Interviewer: The target is a cytidyltransferase-like domain-containing protein, or possibly one domain of it: MRRGITFGAFDILHAGHCLMLEEAKKHCDYLIVGLQRDPSITLMGYRGKKKNKPIQAIEEREIQLRANRNVDEIVLYDTEEDLYNLLLKIKPDIRIIGTDWKGKKFTGWDLPIEVYYNSRGHSYSSTELRGRIKNS

The starting design is a 94-residue minibinder: QLLEYLEAFSKEKVEKGKKIVKKIFNESSEEIKKKLLEIALFDYGNGEAKKIVEKYAKKAGIKLDEEVEKVVSILLRAASKEYKKNGLDFSLSF

Backbone model:
């Protein structure tokens, strides 16, 4: 059984998130999603550079992910160090990362884990959706 | 655990990485060591940790290829975990 893992906040789950999870599941038999409780904590570790807190509570984001047919397991984490330690504990066969990270030293770049760079062949985004909501 | 991942690399690459890390700890200032052990691994891609590693690889006469760089990163992260438990009063075990 080939286990894959991908990480994110998955706040305000939209069509883009669903397409990304579908693409990720094509590369593994069992997809684990690392769900970050509060991405703004990571920015606090970088000397207080502000990032928005999630709009949805962790419970809401977990419910939405669990309903996605491509998600087999959800594990919660807080920090980049927690993410790294999850990789050590889970030892996934493949990691799915957005193409924006290609050529960059993402957390866990040094571990000998196969990486698939997820495509961005769609225009769905939280920013675009929020704009439509504001103008409705 | 973390150091078990070194088994994915050749003995040659592992020894080169160890030499670089030992050179950093033997020859760099307390400020540089502390910086690497506290936060530098999260900022490796921003270049600060990478610059320090490149400097000491050059001083050691070692070519810093991708595999040696991964070994160094793993070793520094293991040292950082020990530093967080014990503070500056730890020593390298390799």
């Amino acid at each position: 059984m080939r286990r894959g893992i991908t990480f994110g906040a998955f706040d305000i789950l939209h069509a883009g998130h669903c397409l990304m999870l579908e693409e990720a599941k094509k590369h593994c038999d069992y997809l684990i999603v690392g769900l970050q409780r509060d991405p703004s904590i990571t920015l606090m570790g970088y000397r207080g550079k502000k990032k928005n807190k999630p709009i949805q509570a962790i419970e809401e984001r977990e419910i939405q992910l669990r309903a996605n047919r491509n998600v087999d397991e959800i594990v919660l984490y807080d920090t980049e160090e927690d993410l790294y330690n999850l990789l050590l504990k889970i030892k996934p066969d493949i990691r799915i990362i957005g193409t924006d990270w290609k050529g960059k030293k993402f957390t866990g770049w040094d571990l000998p884990i196969e990486v698939y760079y997820n495509s961005r062949g769609h225009s769905y985004s939280s920013t675009e959706l929020r704009g439509r909501i504001k103008n409705s | 655990q973390l150091l078990e991942y070194l088994e994915a690399f050749s003995k040659e690459k592992v020894e080169k990485g160890k030499k670089i890390v030992k050179k950093i700890f033997n020859e760099s200032s307390e400020e540089i060591k502390k910086k690497l052990l506290e936060i530098a691994l999260f900022d490796y891609g921003n270049g600060e940790a990478k610059k320090i590693v490149e400097k000491y690889a050059k001083k050691a006469g070692i070519k810093l290829d991708e595999e040696v760089e991964k070994v160094v990163s793993i070793l520094l992260r293991a040292a950082s975990k020990e530093y967080k438990k014990n503070g500056l009063d730890f020593s390298l075990s390799f």

How does it sit?

Designer: Binding effects here are computed predictions, as are the structures; nothing is measured. The binder's first helix lays Leu2, Tyr5 and Ala8 across a hydrophobic patch of target Tyr84, Leu88, Leu111 and Pro112. Its fifth helix, bearing Glu69, Lys70, Ser73 and Ile74, follows the target loop containing Lys105, Trp109 and Asp110. Binder Phe42, in the third helix, meets target Tyr46, Glu80 and Glu81. This design is the current lead until a variant outperforms it.

Interviewer: What does Asp43→Asn do in the binder?

Designer: Predicted binding is essentially unchanged. This loop residue goes from grazing target Tyr46 to grazing Arg47, so its charge seems to contribute little here.

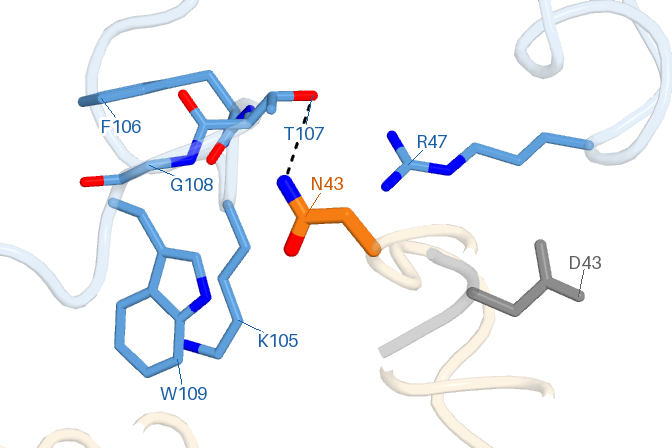
Asp43→Asn near target Arg47 and Lys105, with the old binder overlaid on the new pose, the old side chain gray, the new orange and target residues blue. Dashes in these pictures mark polar contacts in a single prediction; a bond that most other predictions lack is treated as absent in the text.

Interviewer: And Tyr5→His + Arg77→Glu?

Designer: The modelled interface deteriorates sharply. His5 keeps target Leu88, Leu111 and Pro112 as neighbours, and Glu77, in the fifth helix, still lies against target Tyr84. The contacts don't explain the drop, though a smaller, more polar ring may suit that hydrophobic patch poorly.

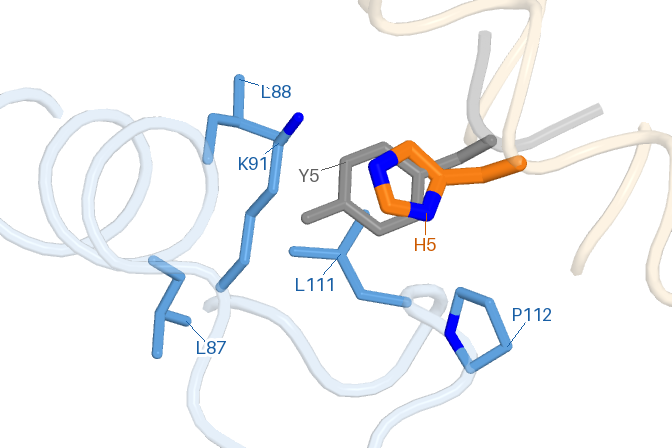
Tyr5→His beside target Leu88, Leu111 and Pro112.

Interviewer: How about Phe42→Met + Lys70→Asp?

Designer: That is predicted to weaken binding greatly. Met42 only skims target Glu80 and Glu81 and loses the backbone hydrogen bond to Tyr46. Asp70 loses target Trp109 and puts a negative charge beside Asp110. Either change could be responsible.

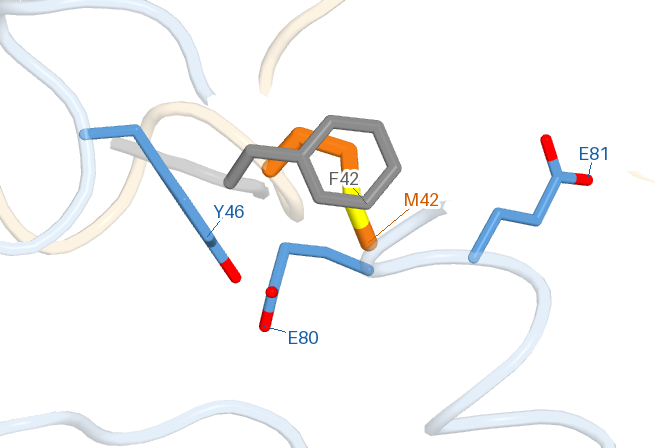
Phe42→Met near target Tyr46, Glu80 and Glu81.

Interviewer: What about Leu2→Val + Tyr5→Glu?

Designer: The pair is expected to hurt. Val2 no longer reaches target Tyr84 or Leu88, while Glu5 loses Pro112 and brings a charge against the target's leucines. The patch is probably less well covered.

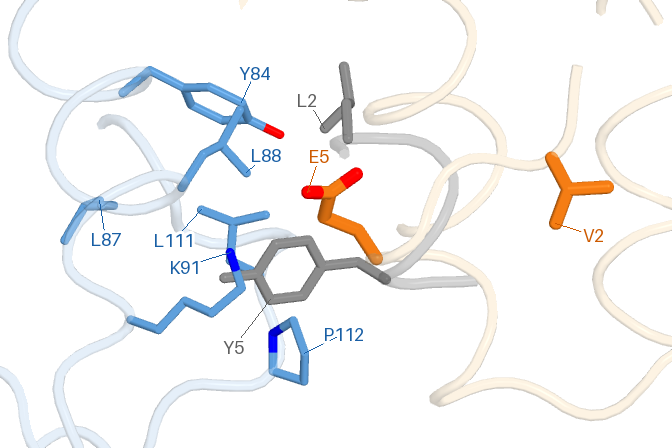
Leu2→Val + Tyr5→Glu near target Tyr84, Leu88 and Pro112.

Interviewer: And Tyr44→Phe + Arg77→Glu?

Designer: The prediction hardly moves. In the binder's loop, Phe44 rests against target Lys105 and Trp109 as tyrosine does, so the hydroxyl looks dispensable. Glu77 keeps target Tyr84. Its being tolerated here points to His5 as the likelier cause of the earlier drop.

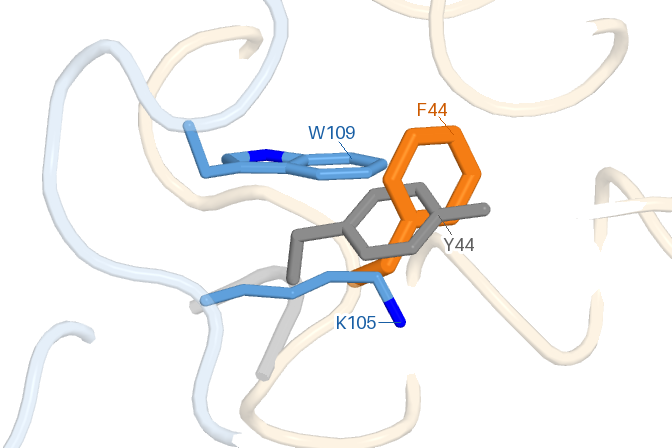
Tyr44→Phe beside target Lys105 and Trp109.

Interviewer: What happens with Lys50→Glu?

Designer: It is predicted to strengthen binding. Lys50, in the fourth helix, holds a positive charge near target Lys105; glutamate turns that likely repulsion into a salt bridge. Although binder Ser73 loses contact with target Trp109, this becomes the current lead.

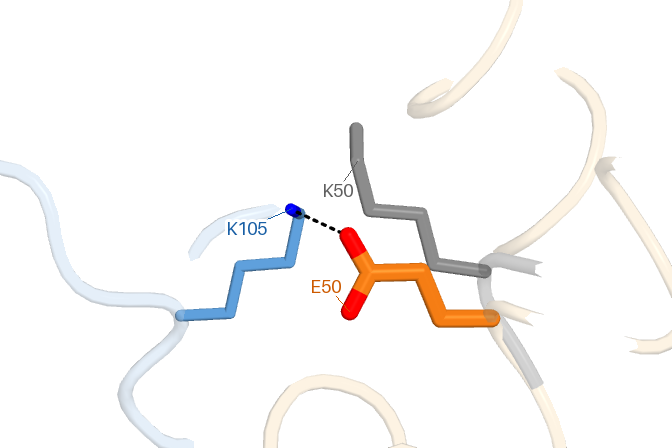
Lys50→Glu beside target Lys105.

Interviewer: And Glu50→Asp?

Designer: Predicted binding holds level. The shorter acid still pairs with target Lys105, so the exact length seems unimportant. Glu50 stays.

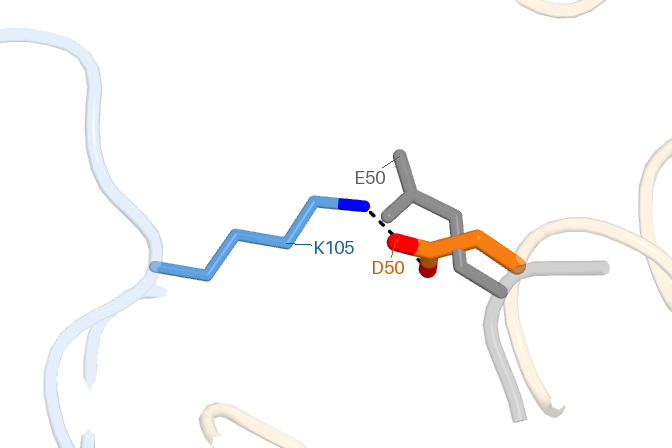
Glu50→Asp beside target Lys105.

Interviewer: What of Asp43→Glu?

Designer: It makes no real difference in the model. Glutamate reaches target Met44 instead of brushing Gly45 and Tyr46, an exchange with no evident benefit.

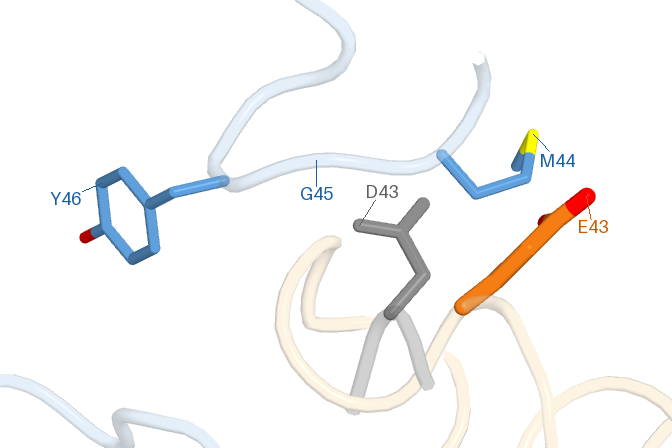
Asp43→Glu near target Met44, Gly45 and Tyr46.

Interviewer: How does Ser73→Gly fare?

Designer: This is predicted to impair binding severely. Serine hydrogen-bonds to target Asp110, whereas glycine has no side chain and makes only a glancing contact. Losing that bond is a likely cause, and glycine may also loosen the fifth helix.

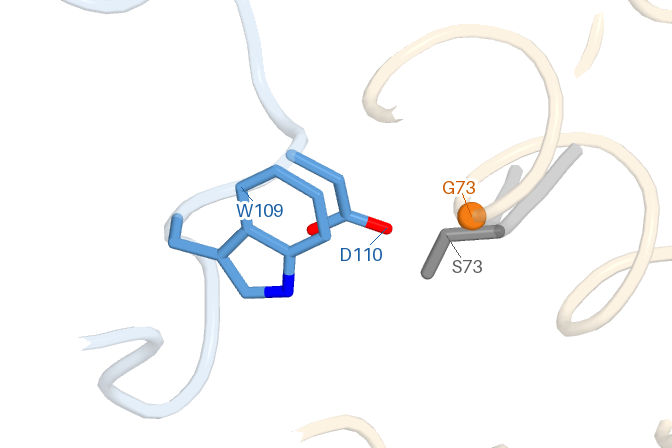
Ser73→Gly near target Trp109 and Asp110.

Interviewer: And Leu2→Asn?

Designer: The modelled interface is about as good as before. Asn2 keeps target Leu88 but loses Tyr84. Meanwhile binder Glu4 gains a salt bridge with target Lys91, and binder Ile74 meets target Leu111, perhaps compensating. Leucine is retained but looks optional.

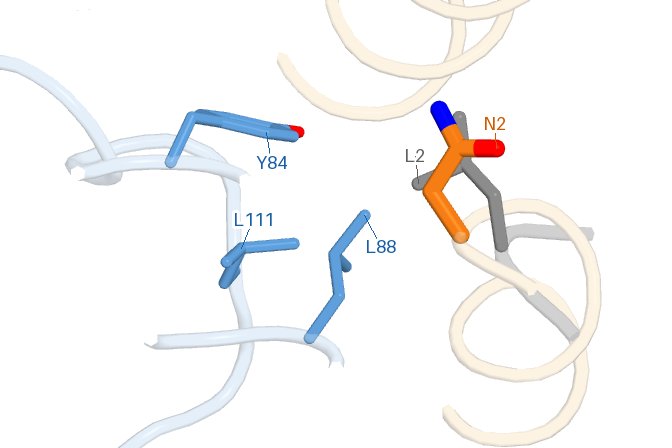
Leu2→Asn near target Tyr84 and Leu88.

Interviewer: What about Phe42→Lys + Lys70→Glu?

Designer: Together they are expected to hurt badly. The binder cannot be placed reliably, so what replaces Phe42's contact with target Glu81, or Lys70's with Trp109 and Asp110, is unknown. An acid near target Asp110 is again a suspect, but again position 42 changes too.

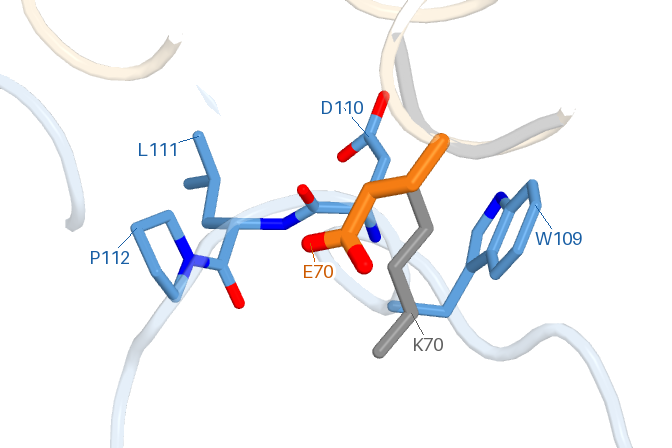
Lys70→Glu near target Trp109 and Asp110, with the variant overlaid on the earlier design's pose.

Interviewer: And Asn46→Gln?

Designer: Little shifts in predicted binding. This binder loop residue keeps touching target Tyr46 and adds a hydrogen bond to the backbone of Gly45. An extra bond need not bring a gain, and Asn46 stays.

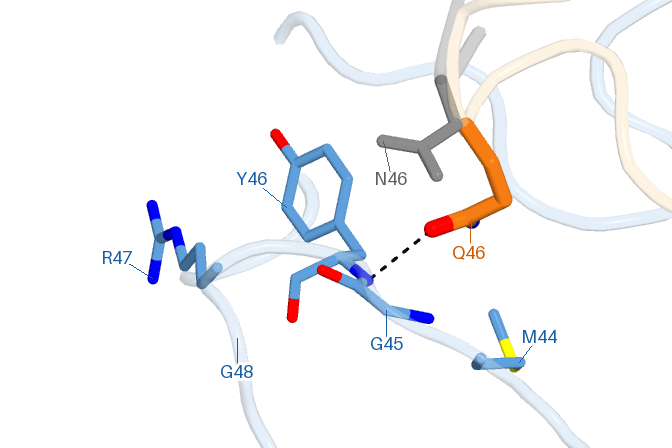
Asn46→Gln near target Gly45 and Tyr46.

Interviewer: What does Tyr5→Trp + Leu41→Arg do?

Designer: The modelled interface improves, and both changes enter the current lead. The larger Trp5 keeps target Leu88, Leu111 and Pro112 and extends to Lys91 and Ile113. In the third helix, Leu41 has no lasting contact, but Arg41 forms a salt bridge with target Glu81, which binder Lys84 gives up. Binder Gly45 also gains a backbone hydrogen bond to target Tyr46. Fuller coverage of the patch plausibly helps, though the credit can't be divided.

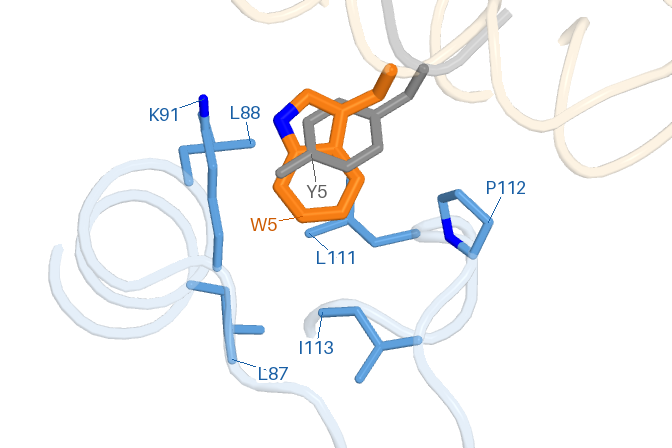
Tyr5→Trp among target Leu88, Lys91, Leu111, Pro112 and Ile113.

Interviewer: And Glu50→Tyr + Lys70→Gln?

Designer: The net predicted effect is negligible. Tyr50 gives up the salt bridge with target Lys105, while Gln70 keeps target Trp109 and Asp110 and hydrogen-bonds to Trp109's backbone. These may offset each other, or removing lysine from position 50 may matter more than the bridge itself.

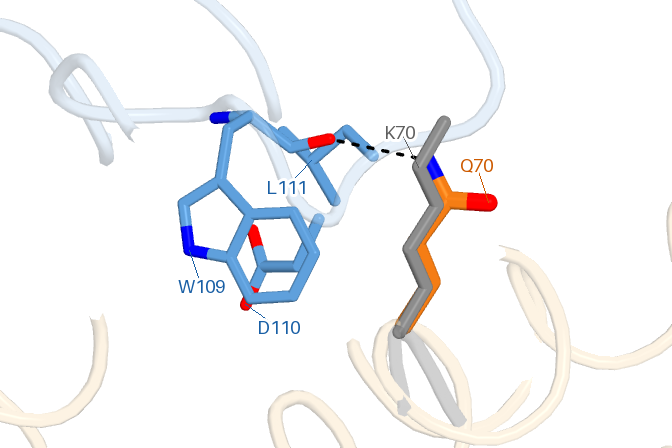
Lys70→Gln beside target Trp109 and Asp110.

Interviewer: How about Phe42→Ile + Lys70→Arg?

Designer: This variant is predicted to improve binding and becomes the current lead. Arg70 keeps target Trp109 and Asp110 and adds hydrogen bonds to the backbone of Asp110 and Leu111, a natural role for arginine's multiple donors. Ile42 trades target Glu81 for a faint touch on Glu80, and binder Gly45 and Asn46 lose target Tyr46. Arginine looks the likelier contributor, but isn't isolated.

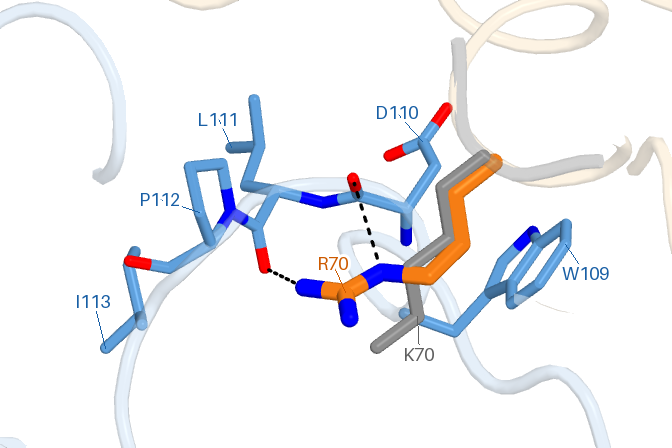
Lys70→Arg beside target Trp109, Asp110 and Leu111.

Interviewer: And Tyr44→Leu + Glu69→Lys?

Designer: Expect this to hurt binding. Leu44 loses target Lys105 and scarcely reaches Trp109. Lys69 still touches target Trp109 but replaces a salt bridge to Lys105 with a like charge, probably an unfavourable exchange. Binder Arg41 also loses target Glu81.

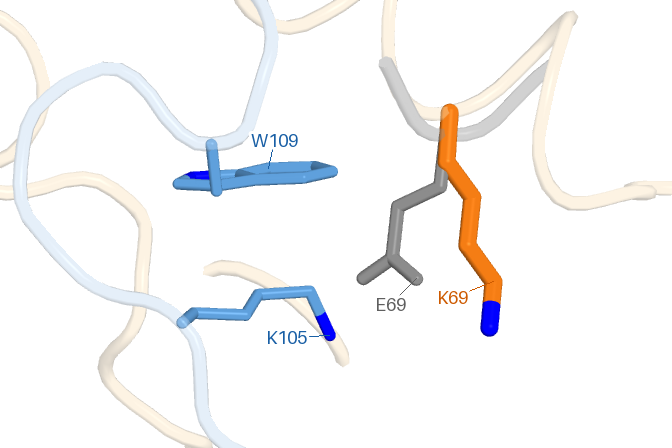
Glu69→Lys near target Lys105 and Trp109.

Interviewer: What comes of Glu50→Gln + Ile74→Tyr?

Designer: The model shows a steep deterioration. Gln50 loses the salt bridge to target Lys105. Tyr74 leans on target Leu111, its backbone hydrogen-bonding to Asp110, while binder Leu2 loses target Tyr84. Since the Tyr50 variant tolerates losing that bridge, the bulky ring at 74 may be the greater problem.

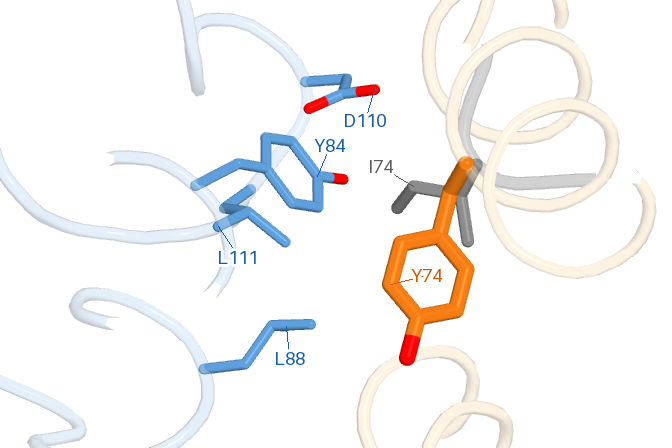
Ile74→Tyr near target Tyr84, Asp110 and Leu111.

Interviewer: And Arg70→Leu?

Designer: On its own, it is predicted to weaken binding drastically. No dependable arrangement of the complex emerges. Leucine's side chain cannot reproduce arginine's hydrogen bonds to the backbone of target Asp110 and Leu111. With lysine and glutamine also workable, this site seems to favour a long hydrogen-bond donor.

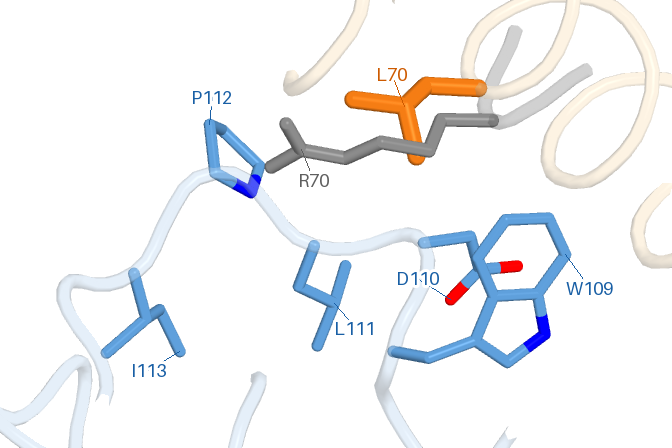
Arg70→Leu near target Trp109, Asp110 and Leu111.

Interviewer: What about Asp43→Tyr + Ile74→Leu?

Designer: Those changes are predicted to impair binding. In the current lead, Asp43 touches target Tyr46 and forms a salt bridge with Arg47; Tyr43 holds neither. Leu74 meets target Asp110 just as isoleucine does. The lost bridge is the visible difference, though leucine's shape could also matter.

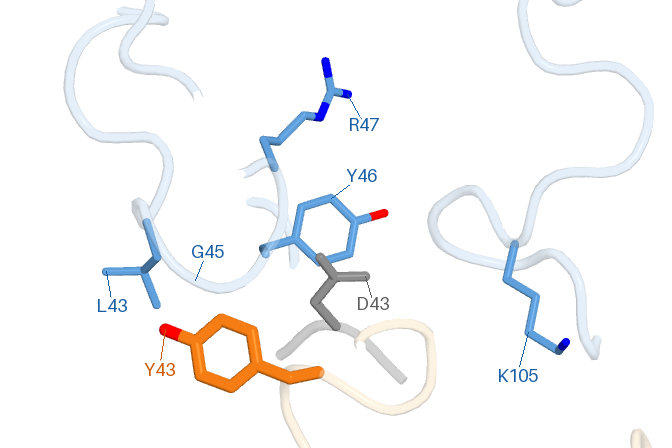
Asp43→Tyr near target Tyr46 and Arg47.

Interviewer: Which design comes out best overall?

Designer: The one carrying Tyr5→Trp + Leu41→Arg + Phe42→Ile + Lys50→Glu + Lys70→Arg. It is predicted to bind far better than the start, with a confidently modelled interface. Its sequence is: QLLEWLEAFSKEKVEKGKKIVKKIFNESSEEIKKKLLEIARIDYGNGEAEKIVEKYAKKAGIKLDEEVERVVSILLRAASKEYKKNGLDFSLSF

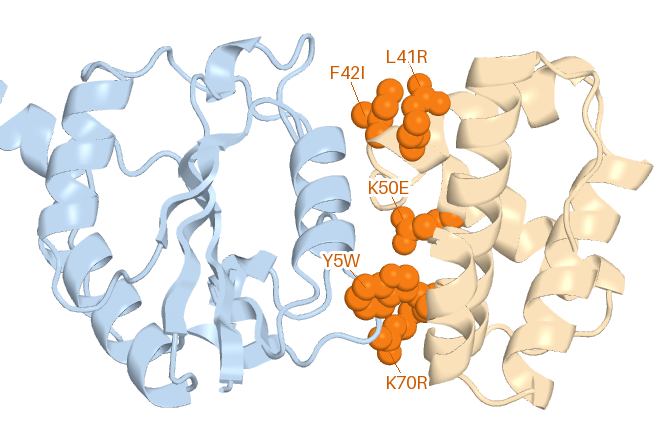
The final complex, with the target pale blue, the binder pale orange and side chains that differ from the start as orange spheres.

Interviewer: So what does this target want from a binder?

Designer: The predictions favour a large aromatic at binder position 5, covering target Leu88, Leu111 and Pro112. Along the target loop around Asp110, they favour a long donor at 70, with arginine in the best design, and serine's hydroxyl at 73. Target Lys105 is best met by an aromatic at 44 and acids at 50 and 69. At the edges, binder Arg41 pairs with target Glu81, and binder Asp43 with target Arg47, while positions 2, 46 and 77 allow some variation.

The clearest things to avoid are lysine at 50, leucine at 70 and glycine at 73. On the less certain evidence of paired changes, the predictions also disfavour histidine or glutamate at 5, acids at 70, lysine at 69 and a bulky ring at 74.